# Side-chain changes in a minibinder against an ABC transporter domain-containing protein

The target was an ABC transporter domain-containing protein.

Target sequence: MIELDRAGRTFKVKRATVHAVQDLSFSIAPGEFVGYLGPNGAGKSTTIKMLCGILTPSSGTVRVAGLDPSRRRTTLARRIGVVFGQRTTLWWDLPLRDSFDLIRLLYKVDRKVFDARLAELAETLDLGAFLRTPVRQLSLGQRMRGDLTAALLHDPDVLVLDEPTIGLDVVSKASIRAFLARLNAERGTTVLLTTHDLGDIERLCRRVMLIDHGRLAFDGTLEELMASAPGHATIEEVVTHLYTSER

Starting binder sequence: PTEEDRELLALADETFQTRLDIQVVETQVMEAEGAGEDASALRARLAELRARQRKFLEELLPQLLDWAARQNQ

Predicted complex (target, then binder):
């Protein structure tokens, strides 16, 4: 579903070349739910932008759903759903429902299919009470449910989530996690999740990848990650140890 | 489908593409400015794309709501 082969991305910052991503190789099979962790500046956002076709790799190759994101971006956009937790794809001044109607038109979703998809998503994400509320008036948790819905209305093969629980209270985080777990289990949607909330990883992901200084530092099961640092009891302790010992 | 429906869908295609282009040009602006390069041409392109998107939404939204009302009767 997702394949990177020695992918790299460089930027110039004044007089220096920064290797935002270096020699990054991994593959994600259909139906996997993978956590992608790293400190700020480690390469997470750059990786996501390469997967979406926003950035072209400086070296190596990237494939998503068999497509080159930089060359087939319009086709790819119809097969992936993307949610950025710190920005919305919804229209700020429109009622939430009108944003969904616009998404239907933009993605060319059949009316009957759309009605069935929206009814299901509205029920599972509990949207009913605020469908007619302008997006600017939604709480952060309500807006995240709207963003998730918008990203899923066209039935994507891959869902890419950048910090989807950031800033949410405990109840909202639990609700989003429950929805994502159901989505993966019931529809087999491939999920790539970046997060700083290790509870998201522990509850949702059986596979974890760590990126640090643009390089893949770990790729394996959650059990393998915990075993890699004996004497540490929690995911937080293990991850902190790996980040501090490798610097 | 009427000629208005075809025109609505064509406007939607242009809106979809403009949305994608904005994401790319925004990133190009950030890269050029981070490199210390002159980004004025890229910023002008971004402003043009954002103006185009605003115009599409102003034209598209009323037609979408009217079209949706006709389809649900």
């Amino acid at each position: 579903m997702i394949e990177l082969d020695r992918a790299g991305r460089t930027f110039k910052v004044k007089r220096a070349t920064v290797h935002a991503v270096q020699d990054l190789s991994f593959s994600i099979a259909p139906g996997e739910f993978v956590g992608y962790l790293g400190p700020n500046g480690a390469g997470k956002s750059t990786t996501i932008k390469m997967l979406c076709g926003i950035l072209t790799p400086s070296s190596g190759t990237v494939r998503v759903a068999g497509l080159d994101p930089s060359r087939r971006r319009t086709t790819l956009a119809r097969r992936i759903g993307v949610v950025f937790g710190q920005r919305t794809t919804l229209w700020w001044d429109l009622p939430l429902r009108d944003s969904f109607d616009l998404i239907r038109l933009l993605y060319k979703v059949d009316r009957k299919v759309f009605d069935a998809r929206l009814a299901e998503l509205a029920e599972t994400l509990d949207l009913g009470a605020f469908l007619r509320t302008p997006v600017r008036q939604l709480s952060l948790g309500q807006r995240m449910r709207g963003d998730l819905t918008a990203a899923l209305l066209h039935d994507p093969d891959v869902l890419v989530l950048d910090e989807p629980t950031i800033g949410l209270d405990v109840v909202s985080k639990a609700s989003i996690r429950a929805f994502l777990a159901r989505l993966n289990a019931e529809r087999g949607t491939t999920v790539l999740l970046t997060t700083h909330d290790l509870g998201d990883i522990e509850r949702l992901c059986r596979r974890v990848m760590l990126i640090d200084h643009g390089r893949l530092a770990f790729d394996g099961t959650l059990e393998e990650l915990m075993a890699s640092a004996p004497g540490h009891a929690t995911i937080e302790e293990v991850v902190t140890h790996l980040y501090t010992s490798e610097r | 489908p009427t000629e208005e429906d075809r025109e609505l869908l064509a406007l939607a295609d242009e809106t979809f593409q403009t949305r994608l282009d904005i994401q790319v040009v925004e990133t190009q602006v950030m890269e050029a400015e981070g490199a210390g390069e002159d980004a004025s041409a890229l910023r002008a392109r971004l402003a043009e794309l954002r103006a185009r998107q605003r115009k599409f939404l102003e034209e598209l939204l009323p037609q979408l709501l009217d079209w949706a009302a006709r389809q649900n009767q």

All structures and binding outcomes described here were predicted by computation, not measured.

## Design 1: Gln23→Pro

In the starting binder, Gln23 on helix 1 lay against target Ile54 and hydrogen-bonded to target Arg73. Predicted binding improved after Gln23→Pro, and this design became the incumbent, the best so far and the base for further changes.

Proline kept the Ile54 contact and gave up the hydrogen bond. It usually strains a helix, but its compact ring or a local backbone adjustment may have suited this spot.

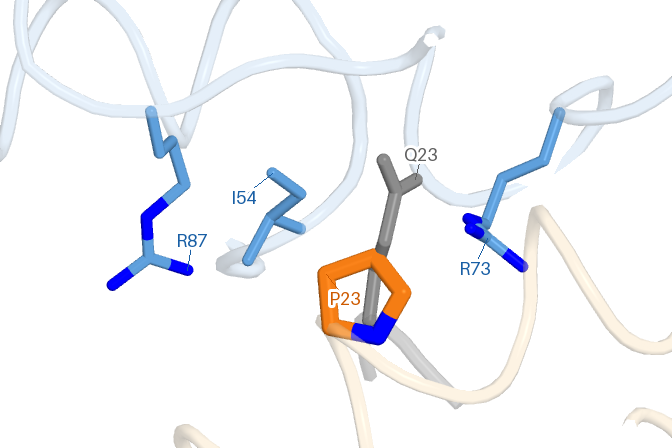
Gln23→Pro, with the old side chain in gray, the new one in orange, and target Ile54, Arg73 and Arg87 in blue. The close-ups each come from a single predicted structure, whose polar contacts are dashed; only those that persist from model to model count as bonds in the text.

## Design 2: Leu8→Asn + Leu57→Asn

Binder Leu8 on helix 1 had no lasting target contact, while Leu57 on helix 2 rested on target Trp91. The binder with both changes was expected to bind more avidly than the incumbent, and replaced it.

Asn8 stayed clear of the target, Asn57 hydrogen-bonded to Trp91, and binder Leu65 picked up target Leu102. Removing leucine's bulk beside Trp91 may have helped helix 2 settle, though neither change was tested alone.

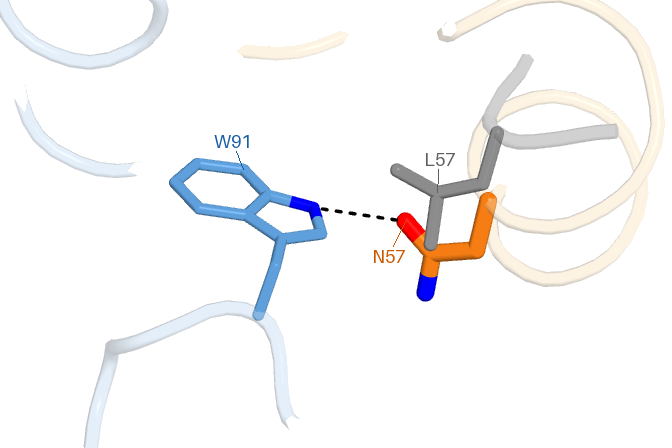
Leu57→Asn beside target Trp91.

## Design 3: Gln17→Gly

Gln17 on the binder's first helix made a hydrogen bond to target Thr74. In this binder, Gln17→Gly did not appreciably alter modelled binding, so the incumbent stayed.

Glycine made no stable contact, and binder Leu20 and Val24 lost touch with target Thr74 and Arg73, respectively. The hydrogen bond was apparently worth little, as often happens when water can substitute.

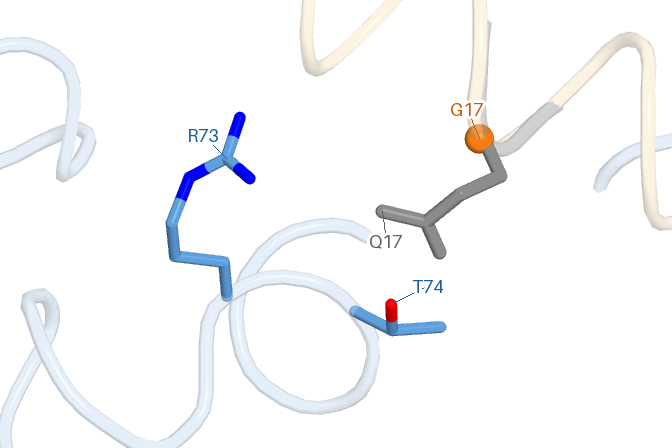
Gln17→Gly near target Arg73 and Thr74.

## Design 4: Arg19→Ile

Binder Arg19, on helix 1, hydrogen-bonded to the backbone of target Thr89 and leaned on target Trp91. Computed binding after Arg19→Ile was essentially unchanged, and arginine was retained.

Isoleucine only grazed target Trp91 and Leu106, and binder Leu64 came away from target Leu102. The contacts did not explain why these losses cost so little.

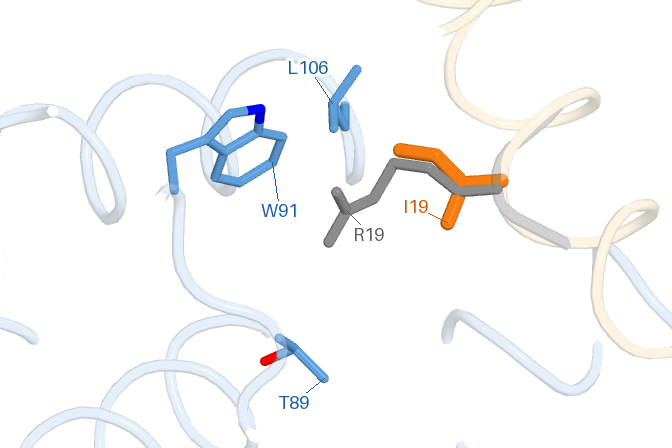
Arg19→Ile with target Thr89, Trp91 and Leu106.

## Design 5: Pro23→Leu

The incumbent's Pro23 sat against target Ile54. With leucine there, the binder was predicted to bind less avidly, so proline stayed.

Leu23 still touched Ile54, and binder Thr27 now did too, but binder Leu64 lost target Leu102. Since both glutamine and leucine trailed proline, its shape or backbone effect probably mattered more than hydrophobicity alone.

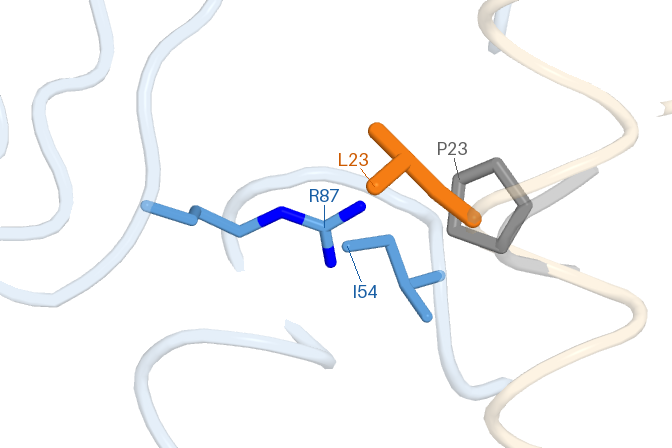
Pro23→Leu near target Ile54 and Arg87.

## Design 6: Phe16→Ile + Glu31→Arg

On binder helix 1, Phe16 nestled among target Thr74, Ala77, Arg78, Leu106 and Tyr107, while Glu31 formed a salt bridge with target Arg9 and touched target Phe11. Together, the changes sharply reduced predicted binding and were dropped.

Ile16 reached only Leu106 and Tyr107, and Arg31 kept Phe11 but lost the salt bridge. Binder Leu20 gained target Arg73, while binder Val24 shifted from Arg73 to target Ile54. An underfilled pocket, a positive charge near Arg9, or both could have been responsible.

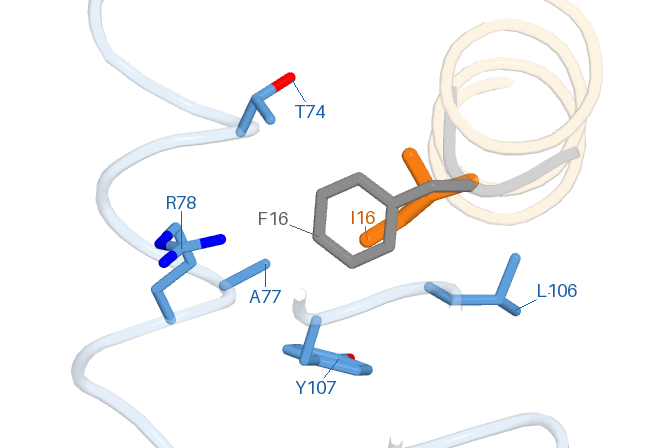
Phe16→Ile among target Thr74, Ala77, Arg78, Leu106 and Tyr107.

## Design 7: Arg19→Met + Asn72→Tyr

Binder Arg19 engaged target Thr89 and Trp91, and Asn72, at the end of binder helix 2, touched and hydrogen-bonded to target Arg111. Modelled binding after the pair was about the same, and the incumbent stood.

Met19 traded the Thr89 hydrogen bond for a purely nonpolar fit against target Trp91 and Leu106. Tyr72 kept the Arg111 interactions and added a hydrogen bond to target Asp115. Binder Val24 again moved from target Arg73 to Ile54. The effects may have been small, or may have cancelled.

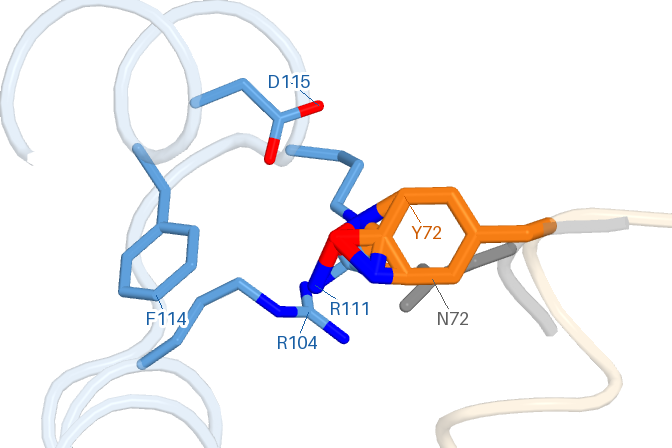
Asn72→Tyr near target Arg104, Arg111, Phe114 and Asp115.

## Design 8: Thr27→Met

Thr27 on binder helix 1 contacted target Leu55. The binder with Thr27→Met was expected to bind about as avidly as the incumbent, and was set aside.

Methionine spread across target Phe11, Lys49, Ile54 and Leu55. The cost of ordering a long, flexible side chain may have offset the wider contact.

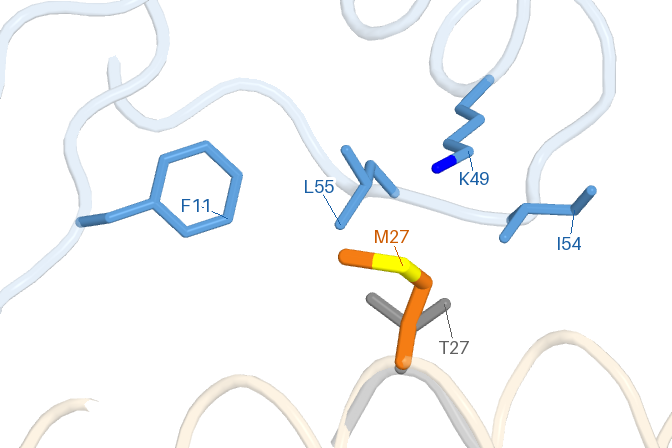
Thr27→Met with target Phe11, Lys49, Ile54 and Leu55.

## Design 9: Gly34→Leu

At the end of binder helix 1, Gly34 shared a backbone-to-backbone hydrogen bond with target Lys14. Gly34→Leu made no real difference to computed binding and was not kept.

Leucine made the same bond, which needs no particular side chain. That probably explained the tolerance.

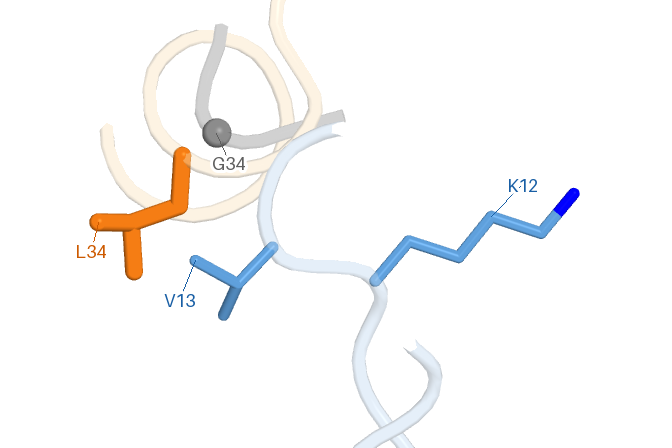
Gly34→Leu beside target Lys12 and Val13.

## Design 10: Val24→Tyr

Binder Val24, on helix 1, rested against target Arg73. Predicted binding after Val24→Tyr held roughly level, so valine remained.

Tyrosine touched target Ile54 as well as Arg73, and binder Leu20 also gained contact with Arg73. There seemed to be room for a ring, but no snug pocket to reward it.

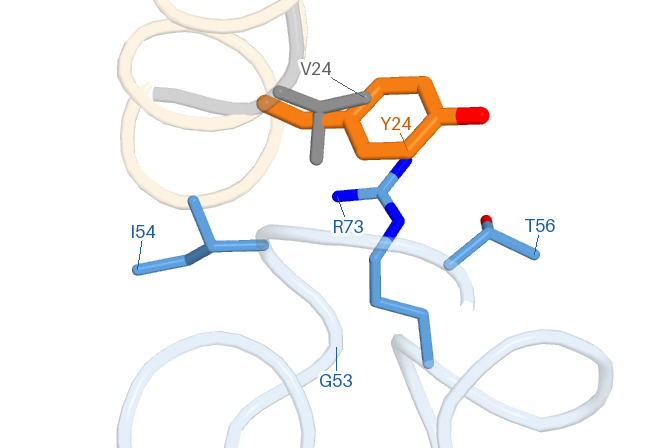
Val24→Tyr near target Gly53, Ile54, Thr56 and Arg73.

## Design 11: Leu61→Ala

Leu61 on binder helix 2 contacted target Trp91, Leu94 and Leu102. With Leu61→Ala, the binder was predicted to bind more avidly, and it became the incumbent.

Alanine kept only Leu102, but its neighbors gained packing: binder Phe56 with target Leu102, Asn57 with target Trp91, and Leu65 with target Asp101. Binder Leu64 and Asn72 lost their packing against target Leu102 and Arg111, respectively. A small, helix-friendly residue plausibly let helix 2 seat better on this hydrophobic patch.

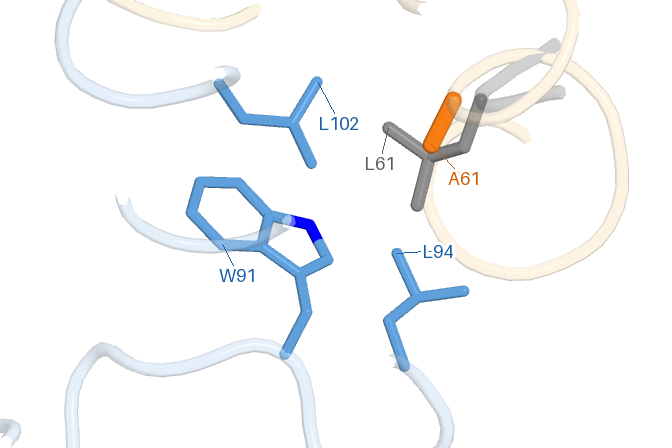
Leu61→Ala facing target Trp91, Leu94 and Leu102.

## Design 12: Leu64→Val + Leu65→Met

Further along binder helix 2, Leu64 touched target Leu105, and Leu65 lay across target Asp98, Asp101 and Leu102. The pair of changes reduced modelled binding, and both leucines stayed.

Val64 scarcely reached Leu105, while Met65 kept Asp98 and Leu102 but lost Asp101. Looser packing was a likely cause, perhaps compounded by valine's weaker helix preference, but the blame could not be divided.

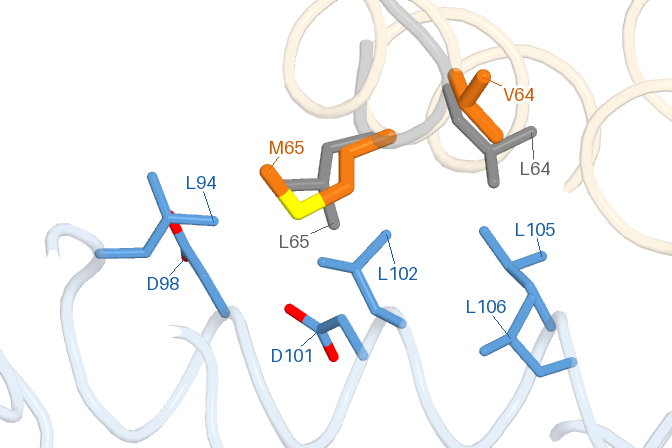
Leu64→Val + Leu65→Met with target Leu94, Asp98, Asp101, Leu102, Leu105 and Leu106.

## Design 13: Arg19→Trp + Leu64→Phe

Binder Arg19 met the target's Thr89 backbone and Trp91, and binder Leu64 met target Leu105. Computed binding fell after these aromatic replacements, and the incumbent stood.

Trp19 lost the hydrogen bond and lay against target Trp91 and Leu106, while Phe64 touched target Leu102 and Leu105. That bond had been dispensable earlier, so awkward bulk at either position seemed likelier, though the contacts alone did not show it.

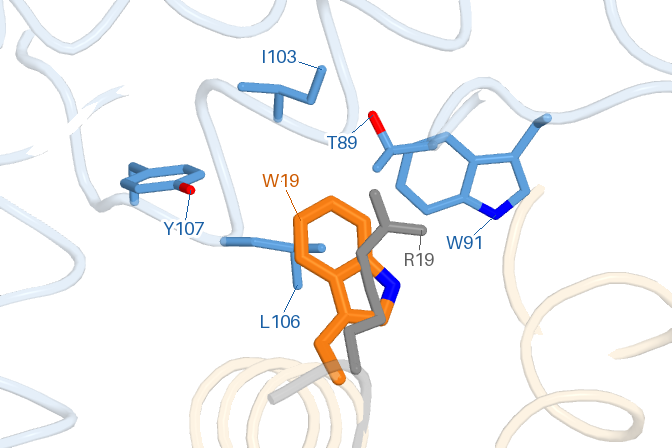
Arg19→Trp near target Thr89, Trp91, Ile103, Leu106 and Tyr107.

## Design 14: Gly34→Leu + Ala35→Pro

Binder Gly34 bonded to the backbone of target Lys14, and its neighbor Ala35 touched target Lys12. The binder with both changes was expected to bind about as avidly as the incumbent, and was not adopted.

Both interactions survived, Leu34 added target Val13, and binder Glu31 regained target Phe11. Extra packing at this edge of the interface apparently counted for little.

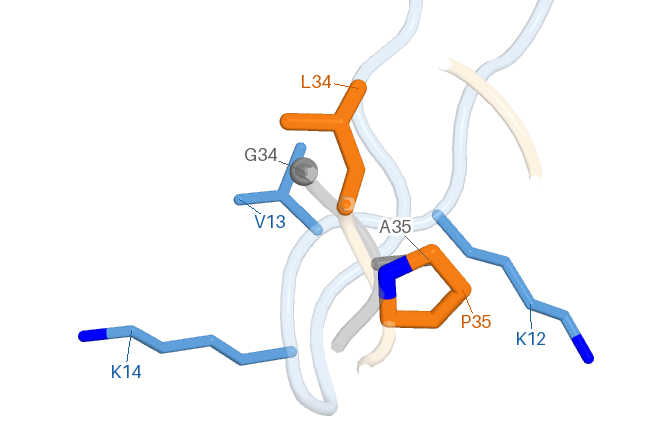
Gly34→Leu + Ala35→Pro alongside target Lys12, Val13 and Lys14.

## Design 15: Arg19→Tyr + Leu65→His

Binder Arg19 contacted target Thr89 and Trp91, while binder Leu65 spanned target Asp98, Asp101 and Leu102. In this binder, the two changes greatly reduced predicted binding and were discarded.

Tyr19 kept only Trp91. His65 touched and hydrogen-bonded to both aspartates but left Leu102. Binder Phe56 and Ala61 also lost Leu102, although Leu64 gained it. The new polar bonds may have been poor compensation for disturbed hydrophobic packing, and the ring at position 19 may have contributed.

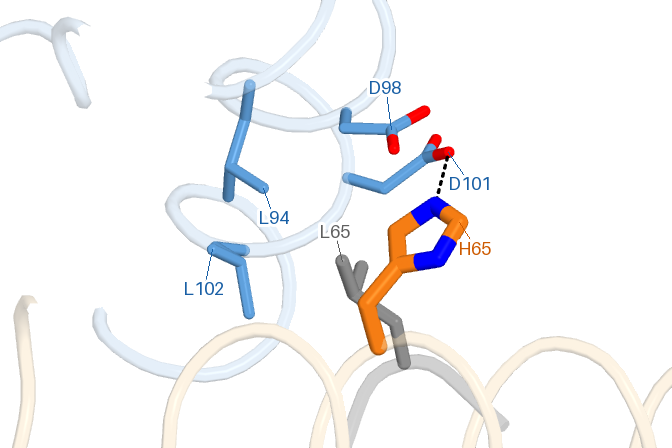
Leu65→His with target Leu94, Asp98, Asp101 and Leu102.

## Design 16: Asp13→Pro + Phe16→Trp

On binder helix 1, Asp13 formed a salt bridge with target Lys108, and Phe16 occupied the pocket lined by target Thr74, Ala77, Arg78, Leu106 and Tyr107. Modelled binding dropped steeply after the pair, so neither was kept.

Trp16 touched the same pocket residues, but Pro13 merely brushed Lys108. On binder helix 2, Leu64 and Ala68 lost target Leu105, and Leu65 lost target Asp101. The missing salt bridge, a proline-distorted helix or an oversized ring wedging the binder away could each have played a part.

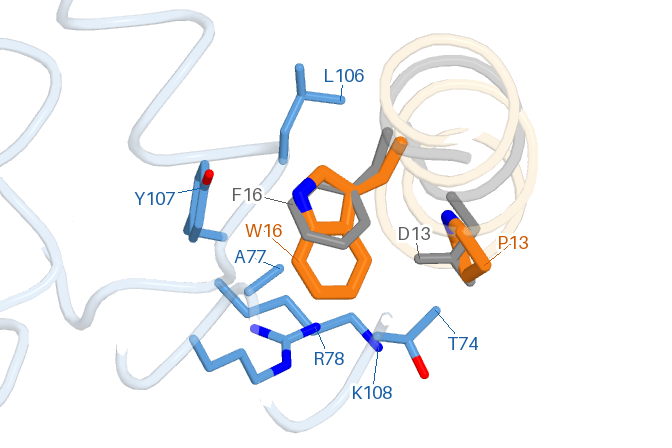
Asp13→Pro + Phe16→Trp among target Thr74, Ala77, Arg78, Leu106, Tyr107 and Lys108.

## Design 17: Val24→Ile + Asn57→Ala

Binder Val24 now touched target Ile54 and Arg73, and binder Asn57 lay against target Trp91 and hydrogen-bonded to it. With both changes, the binder was predicted to bind about as avidly as the incumbent, which stayed.

Ile24 kept valine's partners, while Ala57 hardly reached Trp91. Binder Leu20 lost its backbone hydrogen bond to target Arg73 and its contact with target Thr74. Unless isoleucine compensated, the Asn57 hydrogen bond was not essential.

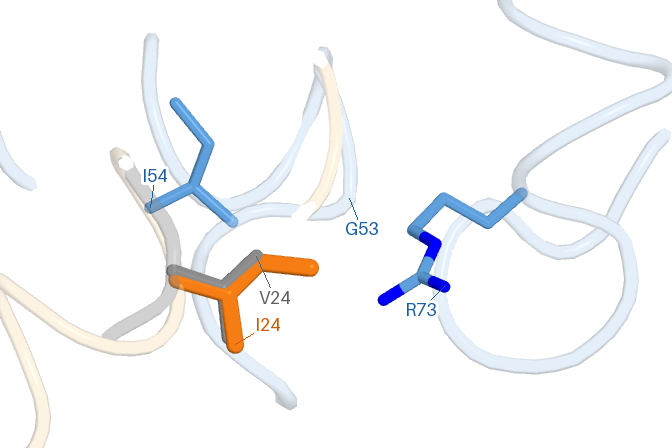
Val24→Ile near target Gly53, Ile54 and Arg73.

## The overall best: Leu8→Asn + Gln23→Pro + Leu57→Asn + Leu61→Ala

Design 11 finished on top. It was predicted to bind far better than the starting binder, and its interface was modelled with confidence.

Final binder sequence: PTEEDRENLALADETFQTRLDIPVVETQVMEAEGAGEDASALRARLAELRARQRKFNEELAPQLLDWAARQNQ

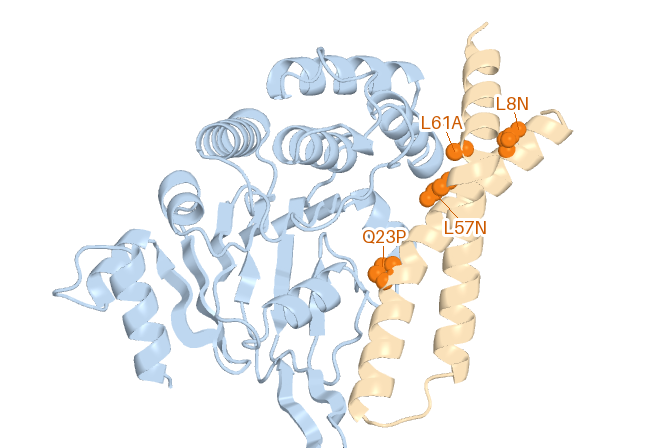
The whole final complex, with the target in pale blue, the binder in pale orange, and the side chains that differ from the start as orange spheres.

## What this target wants from a binder

On binder helix 1, the predictions favored phenylalanine at 16, in the pocket between target Thr74, Ala77, Arg78, Leu106 and Tyr107, with acidic residues at 13 and 31 facing target Lys108 and Arg9. Designs that disturbed these fared far worse, although each carried paired changes. At binder position 23, beside target Ile54, proline was preferred to glutamine or leucine.

On binder helix 2, they favored a close fit over target Trp91, Leu102 and Leu105. That meant a small alanine at 61, accompanied by Phe56 and leucines at 64 and 65. Asparagine served at 57, and alanine appeared tolerable there.

Binder positions 17, 19, 24, 27, 34, 35 and 72 accepted at least some substitutions without predicted gain, even where contacts were added. The combinations to avoid were those that resized Phe16 while breaking a salt bridge, or replaced Leu64 or Leu65, whether together or alongside an aromatic residue at 19. Overall, predicted binding seemed to depend more on how well the helices seated than on extra bulk or hydrogen bonds.